The starting design is an antibody Fv that sits across a largely helical face of its target, an archaeal VapC family toxin from a type II toxin-antitoxin system. The structures and binding changes described here are computational predictions, not experimental observations.

Target: MSCWVRSAFLRSLSLRGCSGMSRVNFVLDTSVFIEHIVENAPFRSKAEELLRRGMRRETSVFVIPQVLSETLYVSSRIYRFAGVEEFNEKALEYVMWIAESFNVYDPVSLYVNAGELRKRLGIALTDCYVIASAEALGAKAVFARPEKEMLRVMGSVRDVVLFLAET

Starting design: VH: QVQLVESGGGLVQPGRSLRLSCAASGFDYIQLFSHWVRQVPGKGLEWVSGISYDGNQKVYADFVKGRFTIARDNAKNSLFLQMNSLRAEDTALYYCAKDVAIRLSPFIFELVWGQGTTVTVSS VL: AIQMTQSPSSLSASVGDRVTITCRTSQTADDDLNWYQQKPGKAPKLLIYDAFNLRSGVPSRFSGSGYGTDFTLTISSLQPEDFATYFCQQLGSSPRAFGQGTKVEIK

The two are predicted to dock like this:
């Protein structure tokens, strides 16, 4: 199935719609999903485009369990503050949609690799999980925008991180 | 930096009206509900009214019901409070406050506050 | 509407004292409770979010604890700049609920 995309040129052409064939893979941080659900979020249109391409299998989109759990918690609070009556049910439906639509990535090696990144970089553990997943998958770790801690280590992670604010 | 600046306060006689405005700028944050909160001399903070970002949900404290109207204009990043039939007990410092979600590993939910505008209702 | 009661309503303390303020809610808040500091003529400033998390830029002498209906703000060693009024606030409810405030005064 993947034999014809061994060259970089043929990979860039995306010669078939096989879900196992990827030109660019993405691992999404919670901030991307939050940009998607909030009407006034500054990078909503970019988040929406990225998710739509993943749903069409034009790219491979991955999500880790830690992000699914965080998204449930954060979106439930967002919906509550927005006045949605059944706010937790709506958040659960959204998280289940994510888990059904995209690839859930949770190997045992992730926990070790994220811990090693935490030691090396000194940034938040959850960001280390997203970055470690992206490194293992040959993917980009996508965040809405760089935070102060991330900017401090950008030289170490530039090759693997992508920010919606910069696309 | 998010900044909220209130205006429209002043000295007014009982029974008259005032319209407060709140101009917002520097938004790097997700905005949710917006609120008016007042601080009456001798009392703590009192929530007055709130409005959803889309303007479809408006909520009022019982002590202002029927007299105050909250509104927003998202194109101008502005929040308003129309205060009719003002009473002496409405004398207070009126704050604009906004619920925001800040991306700081993970998300922080807080109110962002303006500096307030003073309303004095007396004869 | 949710009722929030702070204790004490005021206290006098000296620099270096340990200060404890409590907040009790009439309905469970889980960990959706913030603490604010307000100095005279200034807007409230967030100190503690989600019951126990320190907002960036807040000194480590401030701490929060609690879950459900009973919450505590502690100042481990009071400093001159800490003389202010402190409010608890439950997030996400409509209407928003505030504690009545605790005024911390110099002894």
């Amino acid at each position: 199935m993947s034999c014809w995309v061994r060259s970089a040129f043929l990979r860039s052409l995306s010669l078939r719609g096989c879900s196992g064939m990827s030109r660019v893979n993405f691992v999404l941080d919670t901030s991307v999903f939050i940009e998607h659900i909030v009407e006034n979020a500054p990078f909503r249109s970019k988040a929406e485009e990225l998710l739509r391409r993943g749903m069409r299998r034009e790219t491979s989109v991955f999500v880790i369990p830690q992000v699914l759990s965080e998204t449930l918690y954060v979106s439930s609070r967002i919906y509550r503050f927005a006045g949605v009556e059944e706010f937790n049910e709506k958040a659960l439906e959204y998280v289940m949609w994510i888990a059904e639509s995209f690839n859930v990535y949770d190997p045992v090696s992730l926990y070790v690799n994220a811990g090693e990144l935490r030691k090396r970089l000194g940034i938040a553990l959850t960001d280390c999980y997203v970055i470690a997943s992206a490194e293992a998958l040959g993917a980009k770790a996508v965040f809405a925008r760089p935070e102060k801690e991330m900017l401090r280590v950008m030289g170490s992670v530039r090759d693997v991180v992508l920010f919606l604010a910069e696309t | 930096q998010v900044q909220l600046v209130e205006s429209g306060g002043g000295l007014v006689q009982p029974g008259r009206s005032l319209r407060l405005s709140c101009a917002a700028s520097g938004f790097d944050y997700i905005q949710l509900f917006s609120h008016w909160v007042r601080q009456v001399p001798g009392k703590g903070l009192e929530w007055v009214s709130g409005i959803s970002y889309d303007g479809n949900q408006k909520v009022y404290a019982d002590f202002v019901k029927g007299r105050f109207t909250i509104a927003r204009d998202n194109a101008k990043n502005s929040l308003f409070l129309q205060m009719n039939s003002l009473r002496a007990e409405d004398t207070a410092l009126y704050y604009c406050a906004k619920d925001v979600a800040i991306r700081l590993s993970p998300f922080i939910f807080e109110l962002v506050w303006g500096q307030g505008t003073t309303v004095t209702v007396s004869s | 509407a949710i009722q929030m009661t702070q204790s004490p309503s005021s206290l006098s303390a000296s620099v270096g004292d340990r200060v404890t303020i409590t907040c009790r809610t009439s309905q469970t808040a889980d960990d959706d409770l913030n603490w604010y500091q307000q100095k005279p003529g200034k807007a409230p400033k967030l100190l503690i979010y989600d019951a126990f998390n320190l907002r960036s830029g807040v000194p480590s002498r401030f701490s929060g604890s609690g879950y459900g209906t009973d919450f505590t703000l502690t100042i481990s060693s009071l400093q001159p700049e800490d003389f202010a009024t402190y409010f608890c606030q439950q997030l996400g409810s409509s209407p928003r609920a505030f504690g009545q405030g605790t005024k911390v005064e110099i002894k």

Binder residues carry H: or L: for the heavy or light chain, each numbered sequentially; unprefixed residues are the target's. In CDR-H3, H:Arg103 pairs with Asp29 and Asp127, while H:Phe107 and H:Phe109 lie against the helices. CDR-H1 stretches from Arg145 to the hydrophobic patch of Ile78, Phe81 and Ala82, and light-chain aspartates meet Arg77 and Arg80. This is our first baseline, and each variant is built on the best design so far.

The first variant combines H:p.Tyr53Phe in CDR-H2, where the tyrosine rests on Asn40, with L:p.Asp31Glu in CDR-L1, where the aspartate grazes Tyr73. Relative to the baseline, it is predicted to bind worse. The phenylalanine keeps Asn40 and the glutamate hydrogen-bonds to Tyr73, so the contacts don't explain the loss.

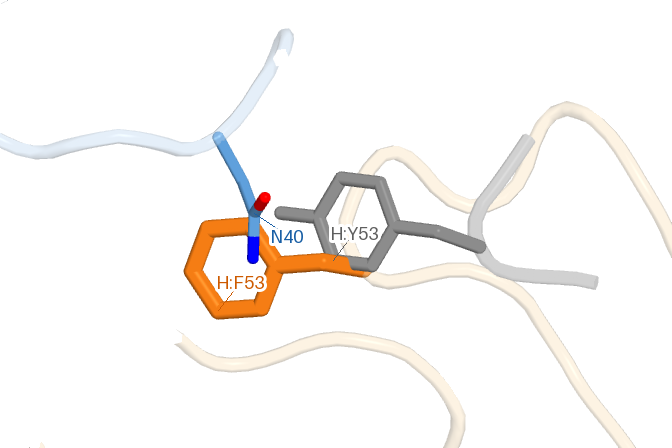
H:p.Tyr53Phe beside Asn40, with the old side chain gray, the new one orange and target residues blue. Each close-up shows one of several predicted models, with close polar atoms joined by dashes; the description keeps to bonds found in a majority of the models.

Next, H:p.Gln31Thr changes a CDR-H1 residue with a backbone hydrogen bond to Asn40, and L:p.Leu91Arg a CDR-L3 residue lying against Phe81. The pair is predicted to make the Fv a less potent binder. No reliable pose emerges; placing a charge against Phe81 is a plausible cause, though it isn't tested alone.

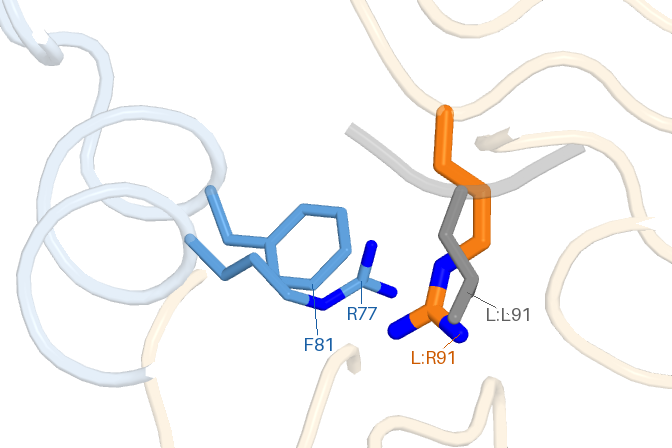
L:p.Leu91Arg with Arg77 and Phe81.

H:p.Leu32Ile reshapes a CDR-H1 side chain that touches Ile78 and Phe81. Its computed effect is strongly favorable, and it enters the baseline. Isoleucine keeps both partners and adds Ala82. H:Ile30 reaches Ala41, H:Ser105 hydrogen-bonds to Asp127 and L:Arg96 to the Phe81 backbone, although H:Gln57 loses its bond to Gly83. Branching closer to the backbone may seat the whole Fv more snugly.

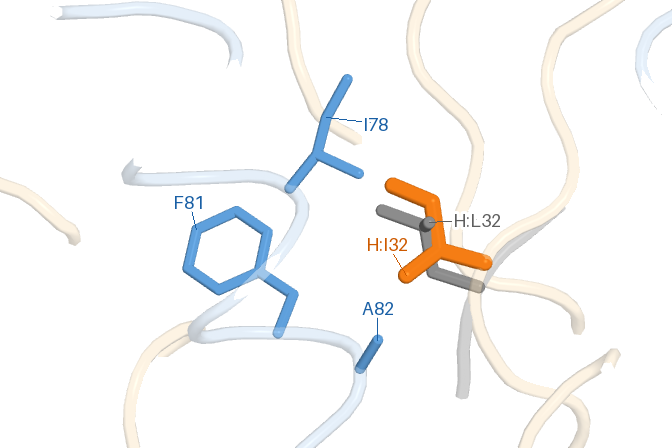
H:p.Leu32Ile with Ile78, Phe81 and Ala82.

H:p.Ile32Phe replaces that isoleucine on the hydrophobic patch, while H:p.Ser105Leu replaces the CDR-H3 serine bonded to Asp127. Modelled affinity sinks far below the baseline. The pose shifts: the phenylalanine misses Ile78, the leucine meets Thr30, Ser31 and Val74, and H:Ile30 and H:Phe33 lose contacts. Extra bulk at either site could be displacing the loops.

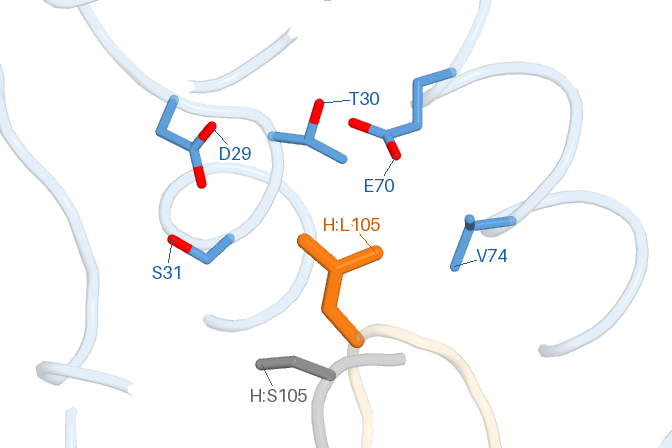
H:p.Ser105Leu near Thr30, Ser31 and Val74, with the old binder laid onto the new pose.

H:p.Leu104Glu alters a CDR-H3 leucine that only brushes Glu147. In this binder, it is a large predicted setback. The new carboxylate lies close to Glu147, suggesting repulsion in this loop arrangement, which the restored bond from H:Gln57 to Gly83 apparently cannot offset.

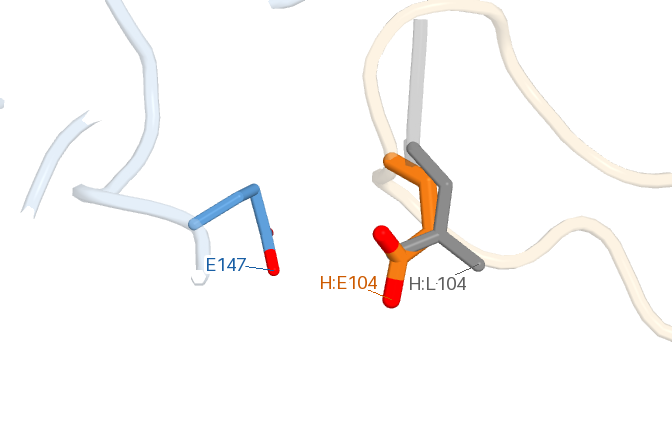
H:p.Leu104Glu beside Glu147.

Further along CDR-H3 come H:p.Pro106Arg and H:p.Phe107Lys. The proline skims Glu70, and the phenylalanine covers Thr30, Ser31, Ile34 and Val74. This variant is expected to bind far worse than the baseline, and its placement is uncertain. Losing the proline's rigidity, losing the ring's packing, or both, could be responsible.

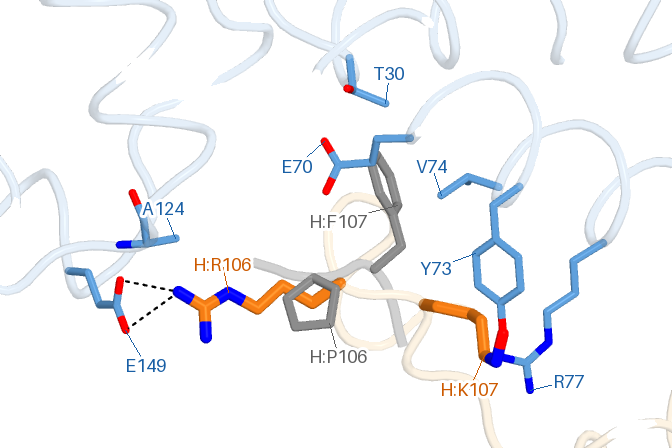
H:p.Pro106Arg and H:p.Phe107Lys with Thr30, Glu70, Tyr73 and Val74.

H:p.Gln31Thr returns, now with H:p.Ser105Gly. Here the glutamine just reaches Val38, and the serine bonds to Asp127. Together they are predicted to make binding more potent, and both are carried forward. Neither new residue touches much, but H:Arg103 gains a salt bridge to Glu70 and contact with Glu147, and L:Asp32 settles against Phe81. Glycine may give the loop freedom to position the arginine, although the threonine's share cannot be separated.

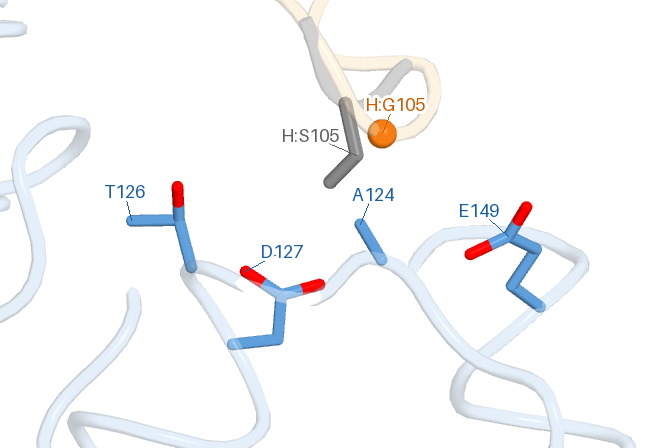
H:p.Ser105Gly with Ala124, Thr126, Asp127 and Glu149.

L:p.Asp32Leu replaces the CDR-L1 aspartate that pairs with Arg77 and Arg80 and touches Phe81. The modelled effect is unfavorable. Leucine lies against both arginines but cannot balance their charge, which likely costs more than a new salt bridge from L:Asp30 to Arg80 recovers.

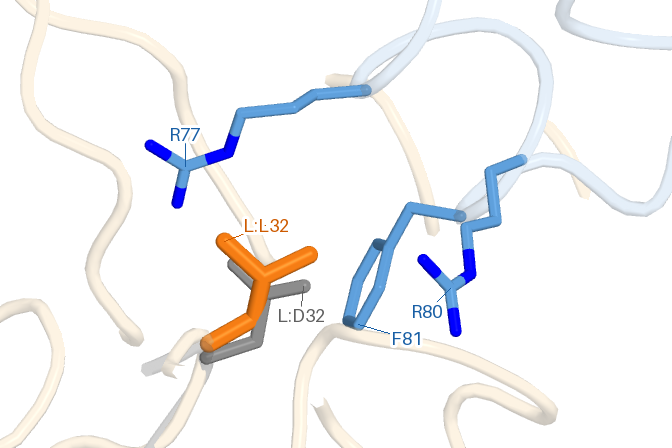
L:p.Asp32Leu with Arg77, Arg80 and Phe81.

The next variant joins H:p.Phe33Met, at a CDR-H1 contact with Ala82, to H:p.Leu104Glu, where the leucine still brushes Glu147. Its predicted affinity rises above the baseline, which it replaces. Methionine keeps Ala82, the glutamate only grazes Glu147, and H:Gly105 gains a backbone hydrogen bond to Glu147. Since this glutamate fared poorly earlier, context matters: the neighboring glycine may now let it avoid repulsion, or the methionine may outweigh its cost.

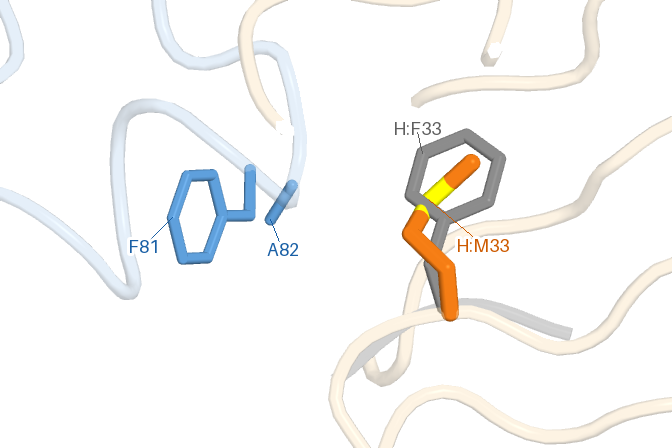
H:p.Phe33Met with Phe81 and Ala82.

H:p.Arg103Ser and H:p.Phe109Tyr come together in CDR-H3. The arginine now bridges Asp29, Glu70, Asp127 and Glu147, and the phenylalanine rests on Arg77, Ile78 and Phe81. The pair is a major computed setback, leaving no dependable pose. I suspect the missing charge in that acidic pocket, but burying a tyrosine hydroxyl could also hurt.

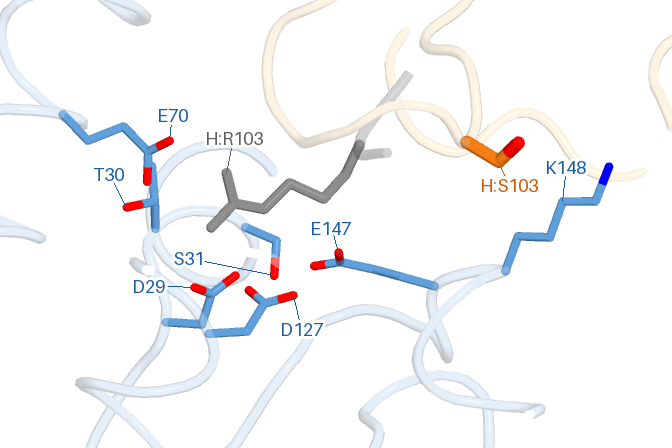
H:p.Arg103Ser with Asp29, Glu70, Asp127 and Glu147, the variant laid onto the earlier pose.

L:p.Ser94Phe enlarges a CDR-L3 residue with no consistent target contact. The variant is expected to bind about as well as the baseline and is not kept. The ring reaches Phe81, Ala82 and Gly83, so added contact need not bring a predicted gain.

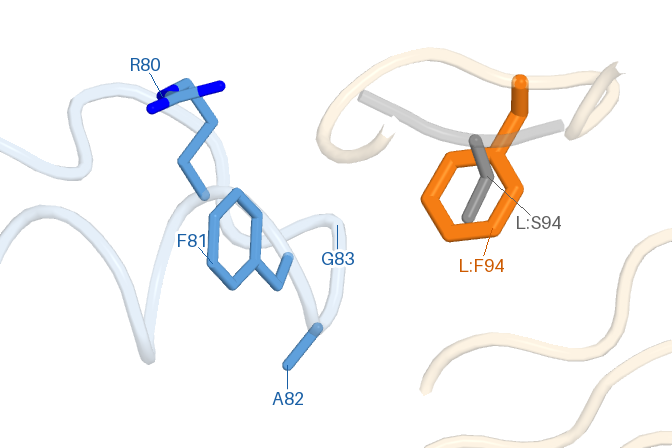
L:p.Ser94Phe with Arg80, Phe81, Ala82 and Gly83.

Nearby, L:p.Gly92Tyr replaces a glycine lightly touching Arg80 and Phe81. Predicted potency is essentially unchanged, so glycine stays. Tyrosine leans on Arg80 and makes a backbone hydrogen bond to it, while H:Phe107 loses Thr30; these changes may cancel.

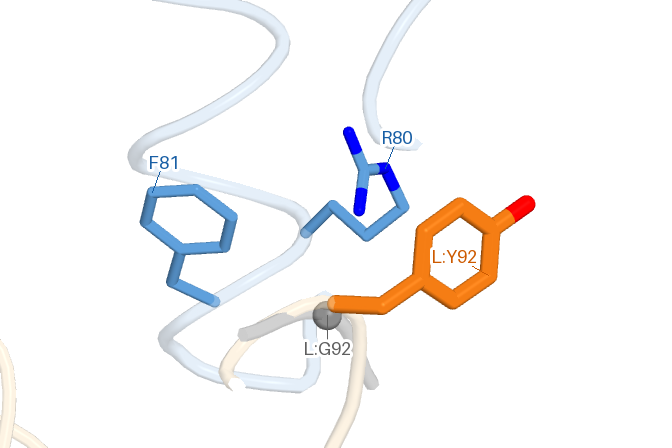
L:p.Gly92Tyr with Arg80 and Phe81.

H:p.Arg103Lys swaps the cation held by Asp29, Glu70, Asp127 and Glu147. It has little computed effect, and arginine remains. Lysine keeps all those salt bridges except the one to Glu70, and H:Glu104 picks up Lys148. A positive charge on a long side chain seems to matter more than the guanidinium itself.

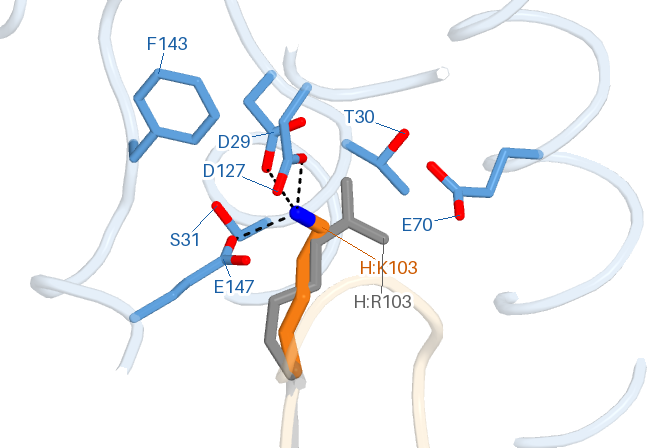
H:p.Arg103Lys with Asp29, Glu70, Asp127 and Glu147.

H:p.Arg103Gly with H:p.Phe109Tyr revisits the arginine in the acidic pocket and the ring on Arg77, Ile78 and Phe81. Computed affinity falls far below the baseline, and the Fv cannot be placed with confidence. This fits a need for the cation, but both variants lacking it also carry the tyrosine, so the cause remains unresolved.

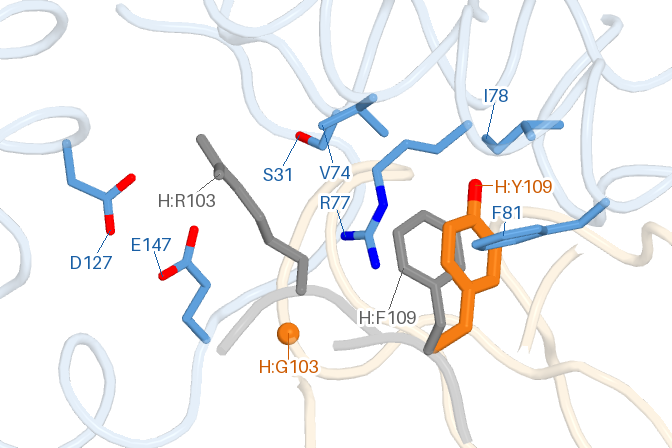
H:p.Arg103Gly and H:p.Phe109Tyr with Ile78, Phe81, Asp127 and Glu147, the variant laid onto the earlier pose.

H:p.Asp54Ser changes a CDR-H2 residue at the edge of Glu39, and L:p.Asp32Glu lengthens the acid touching Arg77, Arg80 and Phe81. The pair is predicted to be roughly neutral and is not adopted. Serine stays peripheral, glutamate preserves both salt bridges, and heavy-chain contacts reshuffle around Asn40. Either acid appears to suit the arginines.

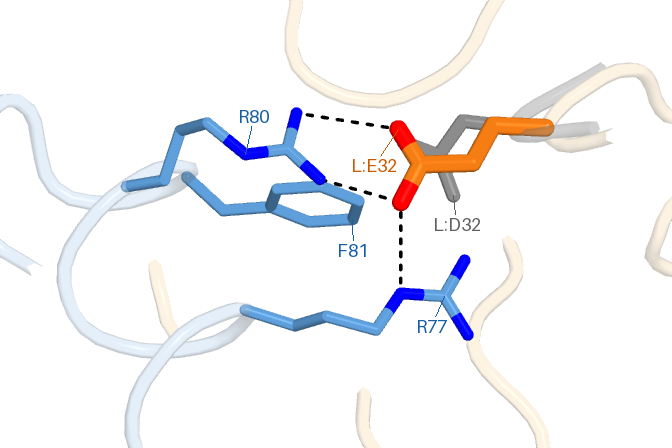
L:p.Asp32Glu with Arg77, Arg80 and Phe81.

H:p.Tyr53Phe appears again, with H:p.Gly105Tyr. The baseline's tyrosine lies on Val38, Glu39 and Ala82, and its glycine bonds through the backbone to Glu147. This variant is predicted to bind far worse. H:Phe53 lets go of Ala82, H:Tyr105 trades the backbone bond for contact with Ala124, and H:Arg103 loses its bridge to Glu147. The bulky ring may distort CDR-H3, though the lost hydroxyl in CDR-H2 could contribute.

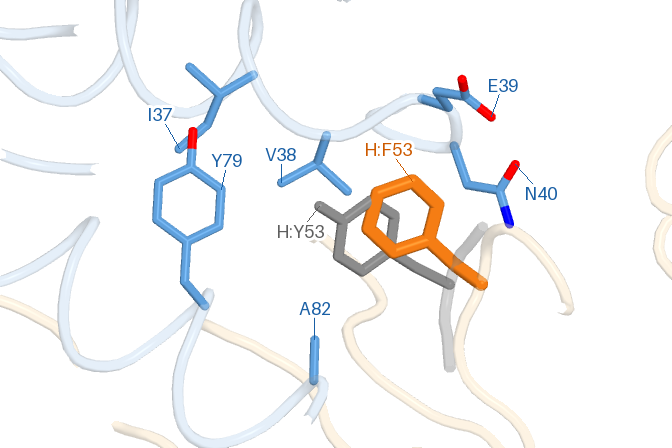
H:p.Tyr53Phe with Val38, Glu39, Asn40 and Ala82.

The best design overall carries H:p.Gln31Thr, H:p.Leu32Ile, H:p.Phe33Met, H:p.Leu104Glu and H:p.Ser105Gly, with the light chain unchanged. It is predicted to bind far better than the starting design, with a confidently modelled interface.

Final design: VH: QVQLVESGGGLVQPGRSLRLSCAASGFDYITIMSHWVRQVPGKGLEWVSGISYDGNQKVYADFVKGRFTIARDNAKNSLFLQMNSLRAEDTALYYCAKDVAIREGPFIFELVWGQGTTVTVSS VL: AIQMTQSPSSLSASVGDRVTITCRTSQTADDDLNWYQQKPGKAPKLLIYDAFNLRSGVPSRFSGSGYGTDFTLTISSLQPEDFATYFCQQLGSSPRAFGQGTKVEIK

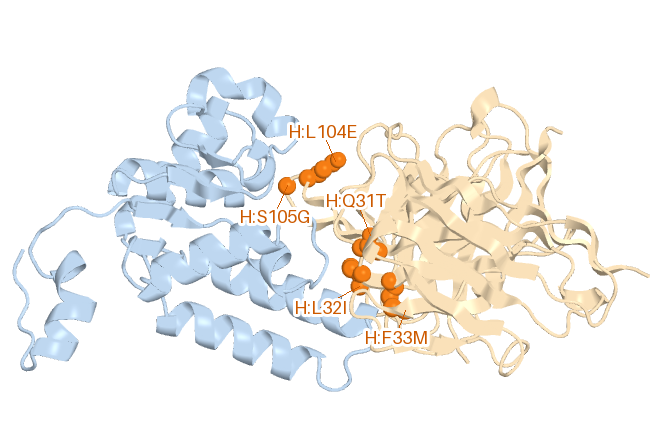
The final complex, with the target pale blue, the binder pale orange and the side chains that differ from the start as orange spheres.

The predictions favor a binder that matches two oppositely charged regions of this target and covers its hydrophobic helical surface. The pocket of Asp29, Glu70, Asp127 and Glu147 suits a long cation at H:103, either arginine or lysine. Arg77 and Arg80 suit an acid at L:32, with L:Asp50 also pairing with Arg77. On Ile78, Phe81 and Ala82, shape counts: isoleucine at H:32 is the only gain traced to a single substitution. H:Phe107, H:Phe109 and L:Leu91 supply further nonpolar packing, and glycine at H:105 appears helpful, though these positions change only in paired substitutions.

The same predictions argue against charges at H:107 or L:91, bulk at H:105, and stripping the charge from H:103 or L:32, with only the last tested alone. An acid at H:104 looks risky unless the loop keeps it clear of Glu147, and extra aromatic rings in CDR-L3 bring no expected gain.